Client: My target is a sulfatase-modifying factor enzyme-like domain-containing protein from Chloroflexota, possibly a single domain of it: MIGKTEKKAEAQSVQPPARIVWDTDGKEMIYIPAGEFIMGSEEGMENERPEHMVYVDAFYIDRYPVTIAEYKHFVDTTGRPVPCYHVEWADLSKYNWDPDTRLPPPGQEDHPVVLVTWDDARAYAAWAGKRLLSEAEWERAARFTDGRRWPWGNDFVLGRCNTQESGVGGTTPVGLYSPIGDSVEGVGDMVGNVWEWTSSLFRPYPYDANDGRESLHANGWRVLRGGSWMNDLDRARCTARLDGDFLFFSNVGFRCAVSAKVALDKLRDQGD

The starting design is a 78-residue minibinder: PSKKQQMLFKMQAGLEELIEAIRKYSDEELEKKKQEFLKKMRKLVKDNSENYTDDEKEELEKTLQLMEKHFNELLAKR

In silico complex, binder last:
């Protein structure tokens, strides 16, 4: 006579890896779980209002901004023009690549790439099998779910990010402020160093992914997040938004994301 | 960075904010914001004039004029 009928214990839900290494670009990515978070701020600038709840699906985010070395591999592989711009009101020679040799400024291989357009950032992300973050995903990754002002908490702490207060006067290598400047999940350089391109067109809050702001083909200025080495601590709050054309500023870069489903499906397929 | 370079970075951050305003305000409001930016930067240079040589003050003023020119060009293309 038979063994007991036990339901097979439902397998515990396999937790997605907290960190993965993306094979195309070799970059460490951090898991951000699905859920609601507090977006916006009543104490910031008008474009940060109102404070409201937003749901984001799970995704993996690059731990750091895309570096000059990583961007070099992309432009060498694709033949895309290298970052080189001239404006009358600023000296960009420290940041310009040489358009003839296609070489970046020496000694900055681990610095964020700068002088990249939104189209440049989008092309890199597609080449890597990734995408840009939405504005909501960016804020969730920087801010966690508790409405904090900076990735580490509610008080600005000198020495945790690269802003005017650091006194550096330029970009710093990615990860210089890790782990003490990291978000709750361990994402580094989310504030300071460079502004980061998002996929989102600027629209007033409440954020709604379905109101056309996430159209990749619509005209308009895309939202930048995080502040830069050129900005003060107020512009480096998790909720700060910049909408504008900054093609010729040496303080704008980007990082990439991928939906958790895409990343996990890719990992299963590689294991086959 | 030198005191001059620190002031140039402040001017660039201010231009960043002024460019952001282009999509939000009327031409009349934008002209006012431009003049407020220029006045603020000129006041900061004047209030800290001991940090700069005469040549550096001239360079800072020329930079503001080039920033105004750039902003006016962006407005014309809007």
């Amino acid at each position: 006579m038979i063994g007991k009928t036990e339901k097979k214990a439902e397998a515990q839900s396999v937790q997605p890896p907290a960190r993965i290494v993306w094979d195309t670009d070799g970059k460490e990515m951090i898991y951000i779980p699905a859920g609601e978070f507090i977006m916006g701020s009543e104490e910031g600038m008008e474009n940060e209002r109102p404070e409201h709840m937003v749901y984001v699906d799970a995704f993996y985010i690059d731990r750091y901004p895309v570096t000059i070395a990583e961007y070099k591999h992309f432009v060498d592989t694709t033949g895309r023009p290298v970052p080189c711009y001239h404006v009358e009101w600023a000296d960009l020679s420290k940041y310009n690549w040489d358009p003839d040799t296609r070489l970046p400024p020496p000694g900055q291989e681990d610095h964020p790439v700068v002088l990249v357009t939104w189209d440049d950032a989008r092309a890199y992300a597609a080449w890597a099998g990734k995408r840009l973050l939405s504005e909501a995903e960016w804020e969730r990754a920087a801010r966690f779910t508790d409405g904090r002002r900076w990735p580490w908490g509610n008080d600005f702490v000198l020495g945790r990010c690269n802003t005017q207060e650091s006194g550096v006067g330029g970009t710093t290598p990615v990860g210089l402020y890790s782990p003490i400047g990291d978000s709750v999940e361990g994402v580094g350089d989310m504030v300071g160093n460079v502004w980061e391109w998002t996929s989102s067109l600027f629209r007033p809050y409440p954020y709604d992914a379905n109101d056309g702001r996430e159209s990749l083909h619509a005209n308009g200025w895309r939202v930048l997040r995080g502040g830069s080495w050129m900005n003060d601590l107020d512009r480096a709050r998790c909720t700060a938004r910049l909408d504008g054309d900054f093609l010729f500023f040496s303080n704008v870069g980007f990082r990439c994301a991928v939906s958790a489903k895409v990343a996990l499906d890719k990992l299963r397929d590689q294991g086959d | 960075p030198s005191k001059k370079q620190q002031m140039l970075f402040k001017m660039q951050a201010g231009l960043e904010e002024l460019i952001e305003a282009i999509r939000k305000y009327s031409d009349e409001e934008l002209e006012k914001k431009k003049q407020e930016f220029l006045k603020k930067m000129r006041k900061l240079v004047k209030d800290n004039s001991e940090n700069y040589t005469d040549d550096e003050k001239e360079e800072l003023e020329k930079t503001l004029q080039l920033m105004e020119k750039h902003f006016n060009e962006l407005l014309a293309k809007r």

What does the site look like?

Consultant: It consists mostly of target loops, with aromatic residues such as Trp89, Trp221 and Phe249 alongside polar ones such as Arg235, Asp243 and Asn251. The binder's first helix lies across them, and its third helix meets the target's Glu88 and Trp89. All structures and binding effects here come from computation, not measurement. Each trial is compared with the best design so far, the reference.

Client: The first trial is A13K, in the binder's first helix. What happens?

Consultant: Predicted affinity decreases sharply, and the starting design remains the reference. Binder Ala13 rests against the target's Met230, whereas the lysine variant cannot be placed reliably on the target. A long, charged side chain may not fit there, though there are no new contacts to confirm that.

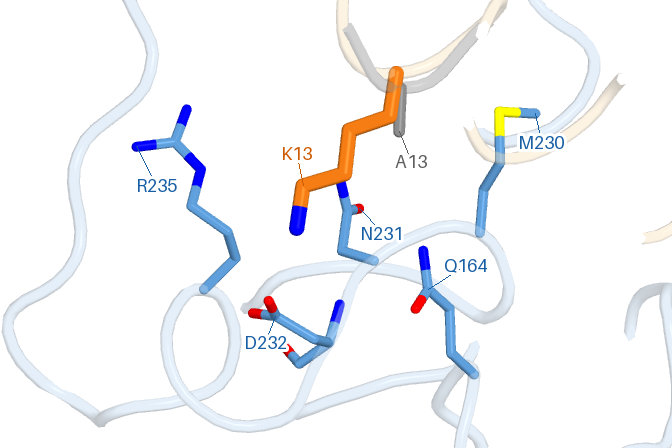
A13K laid onto the reference pose near target Met230 and Asn231, with the old side chain gray, the new one orange and target residues blue. These views use one predicted model apiece and draw its polar contacts as dashes; some don't hold up in repeat predictions, and the text doesn't count them.

Client: What about R23V, in the loop after that helix?

Consultant: It is far less likely to bind, by the model, so arginine stays. Binder Arg23 lies against target Trp221, and with valine no dependable binding arrangement emerges. Valine is short and branches close to the backbone, so it may fail to reach the ring or may disturb the loop.

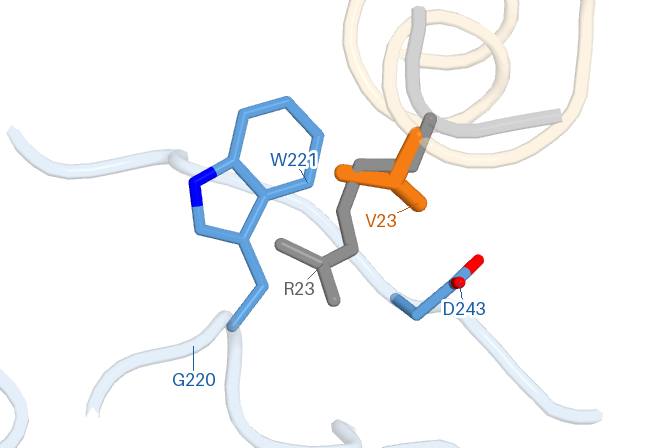
R23V laid onto the reference pose, with target Gly220, Trp221 and Asp243.

Client: How does F9I fare in the first helix?

Consultant: It outperforms the start in silico and becomes the reference. Binder Phe9 touches the target's Gly169 and Trp229; isoleucine keeps both and adds Met230, although binder Glu16 loses contact with target Phe249. The compact hydrophobic side chain probably fits this patch better than a flat ring.

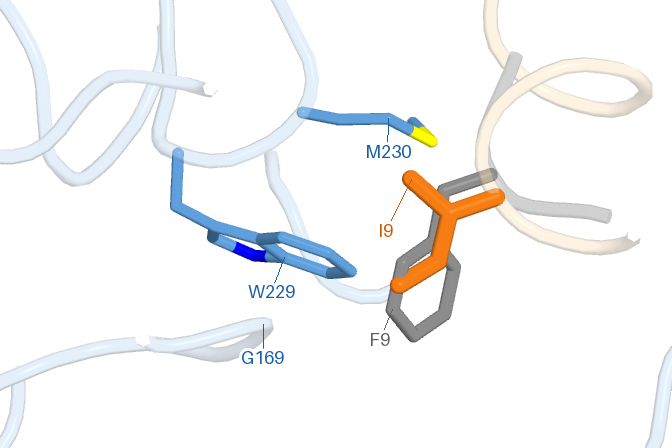
F9I beside target Gly169, Trp229 and Met230.

Client: With Ile9 in place, what does E16Q do midway along the helix?

Consultant: Predicted affinity increases, and Gln16 is carried forward. Glutamate hydrogen-bonds to the target's Trp195, Asn231 and Asn251. Glutamine keeps only the Asn251 bond, but adds target Phe246 and Phe249 to its packing against Leu242. Binder Leu15 and Ile19 also gain contact with target Phe249, and binder His70 with target Phe248. A neutral amide is plausibly easier to bury among these hydrophobic groups than a charge.

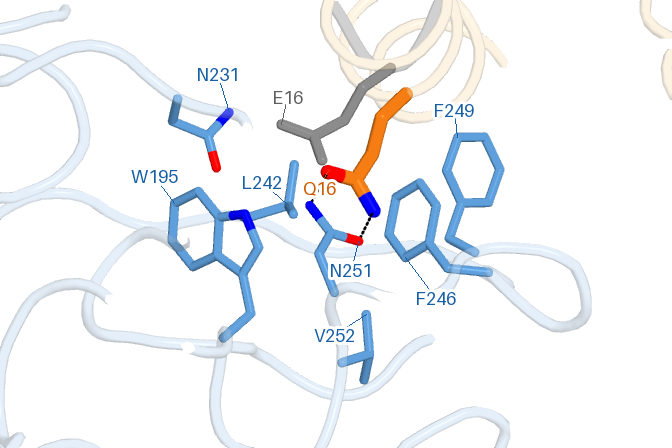
E16Q among target Trp195, Asn231, Leu242, Phe246, Phe249 and Asn251.

Client: And E20L, one helical turn further on?

Consultant: That variant is predicted to bind more weakly and is set aside. Binder Glu20 forms a salt bridge with target Arg235 and touches Leu242, but sits near the like charge of Asp243. Leucine keeps Leu242 and reaches target Trp221 while giving up the bridge. Binder His70 gains a hydrogen bond to target Trp89, yet binder Gln12, Leu15 and Ile22 all lose packing. Those losses may outweigh the relief from repulsion.

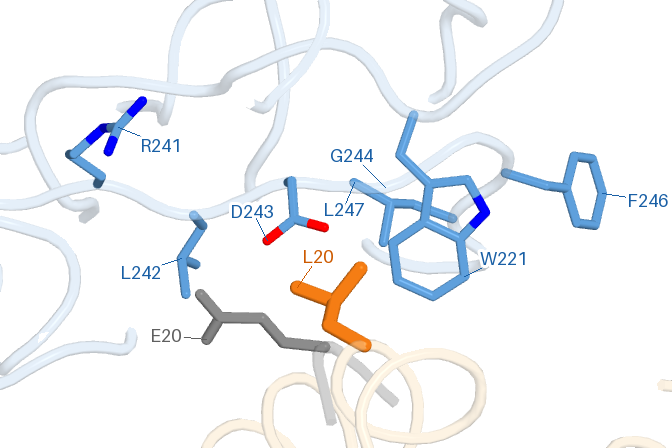
E20L with target Trp221, Leu242 and Asp243.

Client: What comes of Q16M?

Consultant: It underperforms in silico, so Gln16 stays. Methionine still lies against the target's Phe246 and Phe249, but only touches Asn251 where glutamine hydrogen-bonds to it. This suggests that the polar tip contributes something packing alone cannot replace.

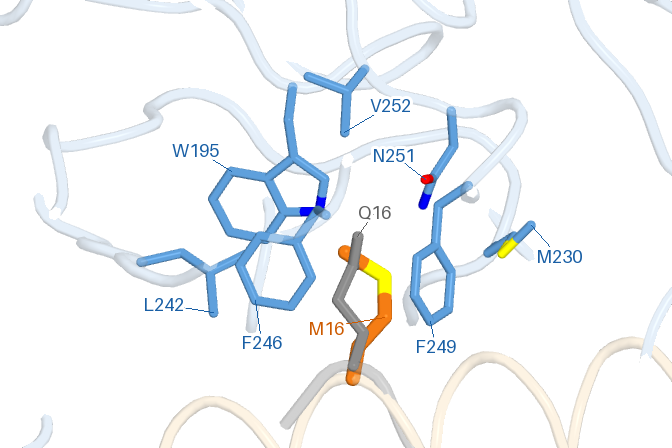
Q16M near target Phe246, Phe249 and Asn251.

Client: How does E20S compare?

Consultant: The model makes it more likely to bind, and Ser20 joins Ile9 and Gln16 in the reference. Glutamate's salt bridge to target Arg235 goes, but serine hydrogen-bonds to both the backbone and side chain of target Asp243. The likely benefit is that a repelling neighbor becomes a partner. Elsewhere, binder Ile19 gains contact with target Trp221, while binder Ile9 leaves target Gly169.

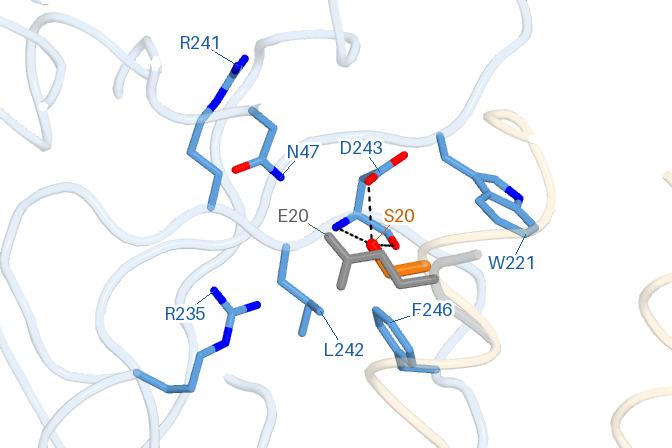
E20S with target Arg235, Leu242 and Asp243.

Client: What is the effect of Q16V on that design?

Consultant: Predicted affinity falls steeply, and the substitution is dropped. Valine meets the target's Leu247 and Phe249, without glutamine's Phe246 contact or Asn251 hydrogen bond. Binder Gln12, Leu15 and Ile19 lose packing too, so a short, branched residue may change how the whole helix sits.

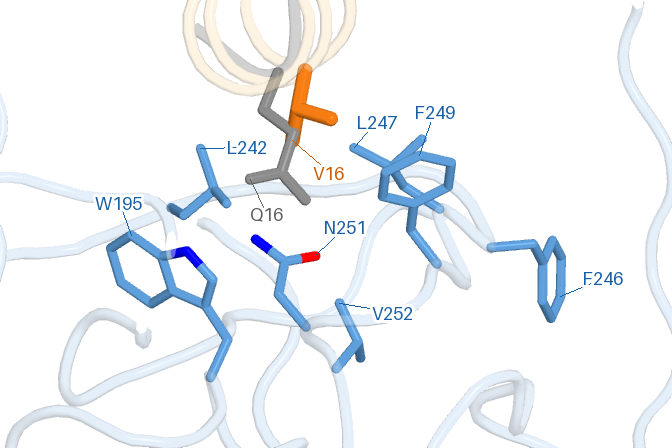
Q16V among target Phe246, Leu247, Phe249 and Asn251.

Client: And P1I, at the binder's amino terminus?

Consultant: Predicted affinity is essentially unchanged, so proline stays. In the reference, Pro1 only grazes the target loop from Gly167 to Gly169. Isoleucine settles against Gly169, while binder Ile19 loses target Trp221 and binder Leu74 loses target Asp245. The gain and losses may cancel.

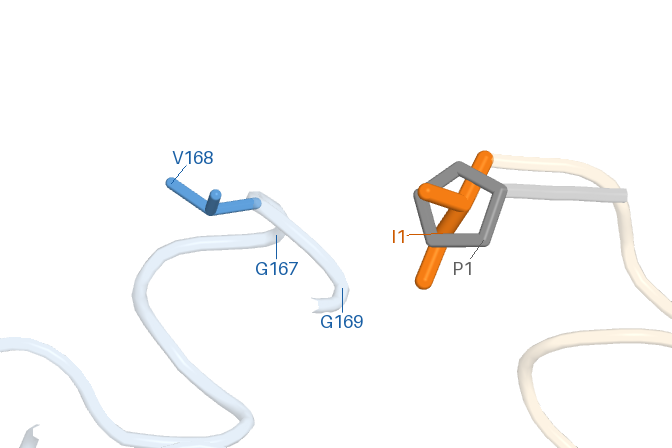
P1I beside target Gly167, Val168 and Gly169.

Client: What does R23W do in the binder's loop?

Consultant: It performs about as well as the reference in silico and is not adopted. Tryptophan leans on target Trp221 as arginine does, while binder Gln12 loses contact with target Trp89. An aromatic ring seems acceptable here, without offering an advantage.

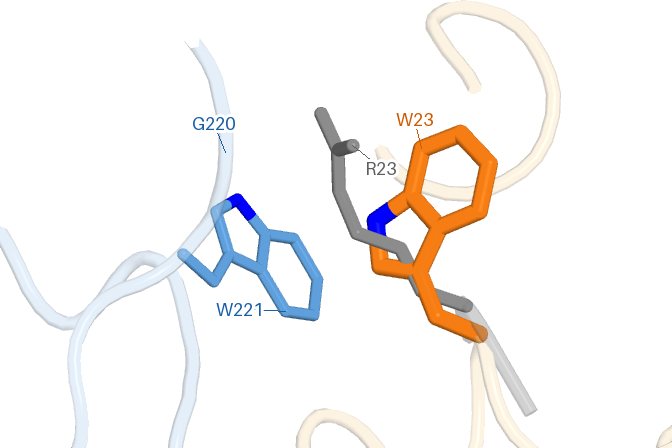
R23W next to target Gly220 and Trp221.

Client: And lysine there, R23K?

Consultant: By the model, it is about equally likely to bind, and Arg23 remains. Lysine preserves the contact with target Trp221, which suggests that arginine's particular head group is dispensable.

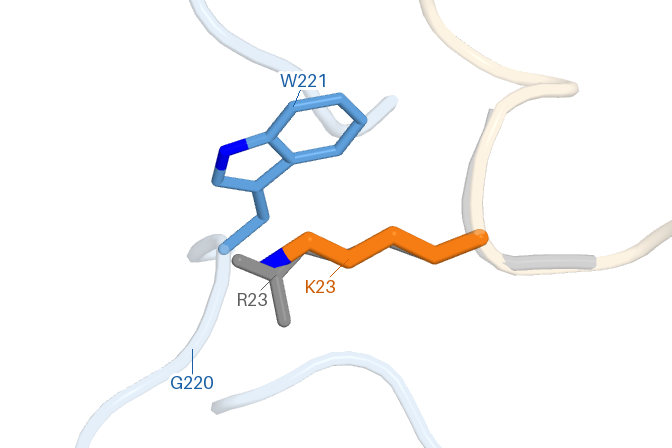
R23K with target Gly220 and Trp221.

Client: How does Q16I turn out?

Consultant: It is predicted to bind much more weakly, so the reference holds. Isoleucine touches the target's Met230, Leu247 and Phe249, but lacks glutamine's Phe246 contact and Asn251 bond. Binder Ile19 picks up target Leu247, and binder Arg23 forms a salt bridge with target Asp245, yet binder Gln12, Leu15 and Ile19 lose the same contacts as with valine. Both residues branch near the backbone, which may explain why they cost more than the flexible methionine does in an earlier reference.

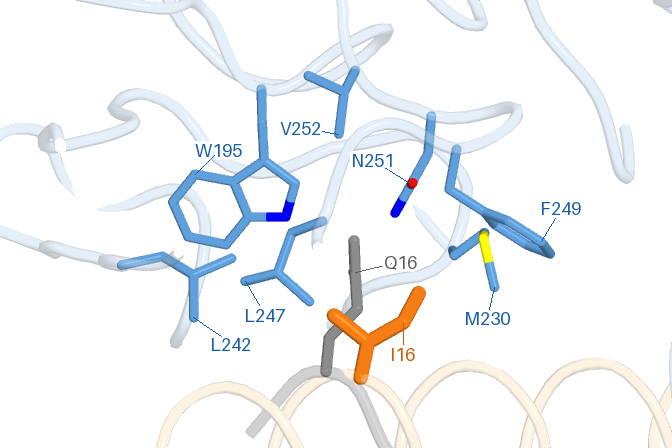
Q16I among target Met230, Leu247, Phe249 and Asn251.

Client: What about K10T, in the first helix?

Consultant: There is no appreciable change in predicted affinity, and Lys10 is kept. Lysine just brushes target Gln164, whereas threonine hydrogen-bonds to it, and binder Glu17 gains packing against target Arg235. The new bond may do little more than replace bonds to water.

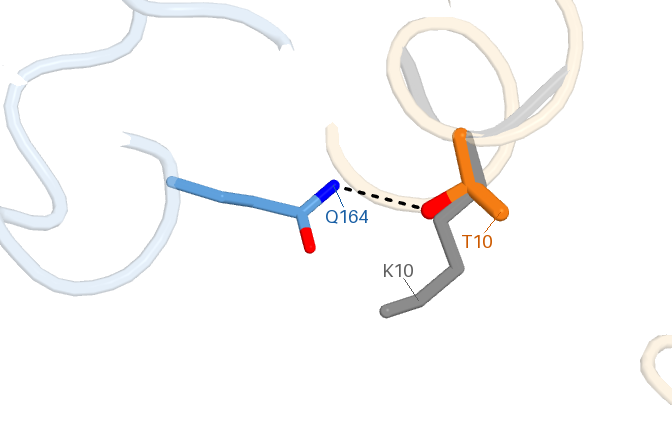
K10T beside target Gln164.

Client: How does R23L fare?

Consultant: It comes out level in silico, leaving the reference as it is. Leucine retains arginine's contact with target Trp221, so a positive charge appears unnecessary. Leucine, lysine and tryptophan all reach further than valine, which could explain the contrast, although the valine trial uses the starting design and is not directly comparable.

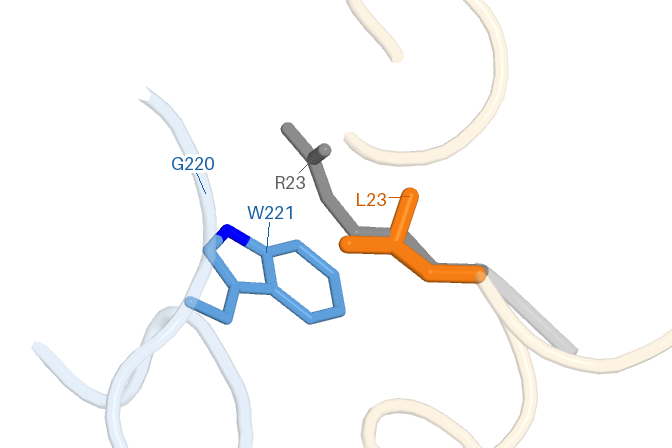
R23L near target Gly220 and Trp221.

Client: What happens with N48H, in the binder's second helix?

Consultant: The variant is predicted to bind about as tightly, and Asn48 stays. Neither asparagine nor histidine makes a lasting contact with the target, consistent with a position outside the interface.

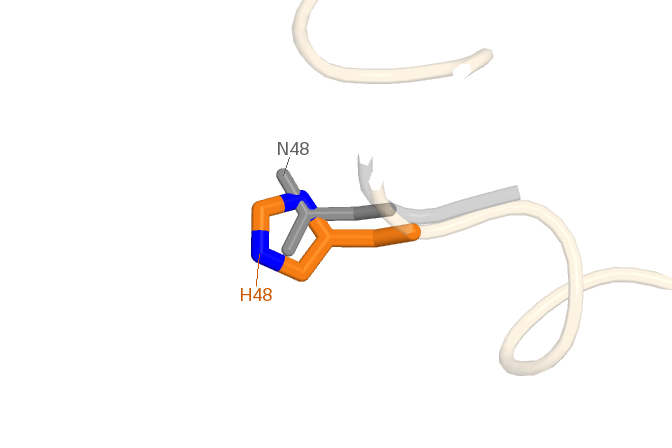
N48H on the binder, with no target residue close enough to be drawn.

Client: And H70F, in the third helix?

Consultant: Predicted affinity holds steady, so histidine is retained. Both rings lie against the target's Trp89 and Phe248, and phenylalanine adds Val87. Binder Lys10 gains a hydrogen bond to target Gln164, and binder Gln16 touches target Leu242. However, binder Leu66 and Leu74 lose target Trp89 and Asp245, respectively, so this looks like an even exchange.

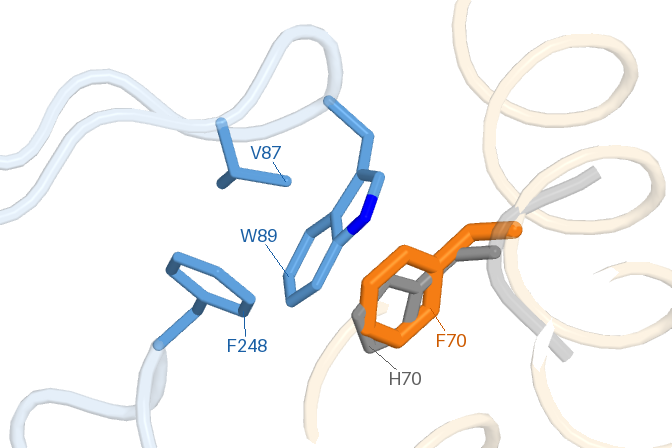
H70F with target Val87, Trp89 and Phe248.

Client: Back in the first helix, what does A13L do?

Consultant: The design becomes less likely to bind, by the model, and alanine stays. Leucine touches target Met230 just as alanine does, and binder Gln16 and Ser20 even gain contact with target Leu242, so the contacts don't explain the decline. Together with the lysine result, it hints that room is limited here.

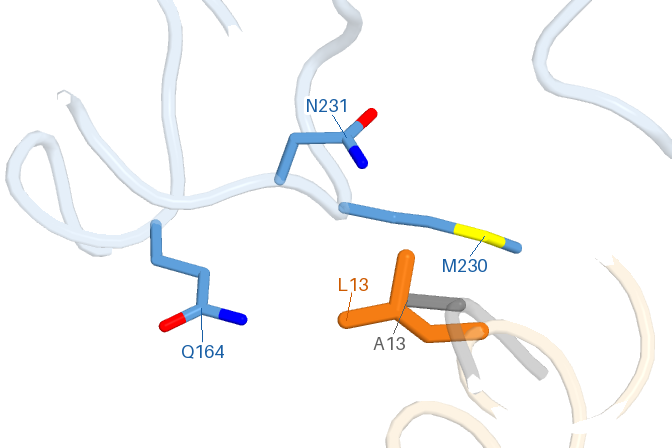
A13L near target Gln164, Met230 and Asn231.

Client: Which design ranks best overall?

Consultant: The one combining F9I, E16Q and E20S, which far outperforms the start in silico: PSKKQQMLIKMQAGLQELISAIRKYSDEELEKKKQEFLKKMRKLVKDNSENYTDDEKEELEKTLQLMEKHFNELLAKR

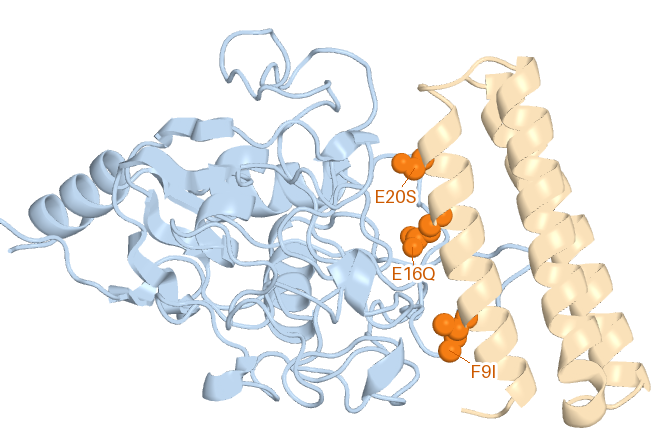
The whole final complex, with the target pale blue, the binder pale orange and the side chains changed by F9I, E16Q and E20S as orange spheres.

Client: So what does this target want from a binder?

Consultant: The predictions favor a first helix that combines hydrophobic packing with well-placed neutral polar groups. Binder Ile9 covers target Trp229 and Met230, binder Gln12 and Leu15 meet target Trp89, and binder Ile19 lies against target Trp221, Phe246 and Phe249. The binder's third helix also gathers around target Trp89 through Thr63, Leu66, Met67 and His70, while binder Glu17 and Lys24 form salt bridges with target Arg235 and Asp243. Most of these positions are never varied, so their importance is inferred from contacts.

The clearest preferences are for a small alanine at binder position 13, glutamine at 16 to pack among the rings while hydrogen-bonding to target Asn251, and serine at 20 to pair with target Asp243. Isoleucine is preferred to phenylalanine at 9. Position 23 accepts several side chains that reach target Trp221, and 70 takes histidine or phenylalanine, while the substitutions at 1, 10 and 48 make little difference.

The predictions argue against bulk at 13, glutamate at 16 or 20, leucine at 20 and probably valine at 23. They also disfavor purely hydrophobic residues at 16, especially those that branch next to the backbone.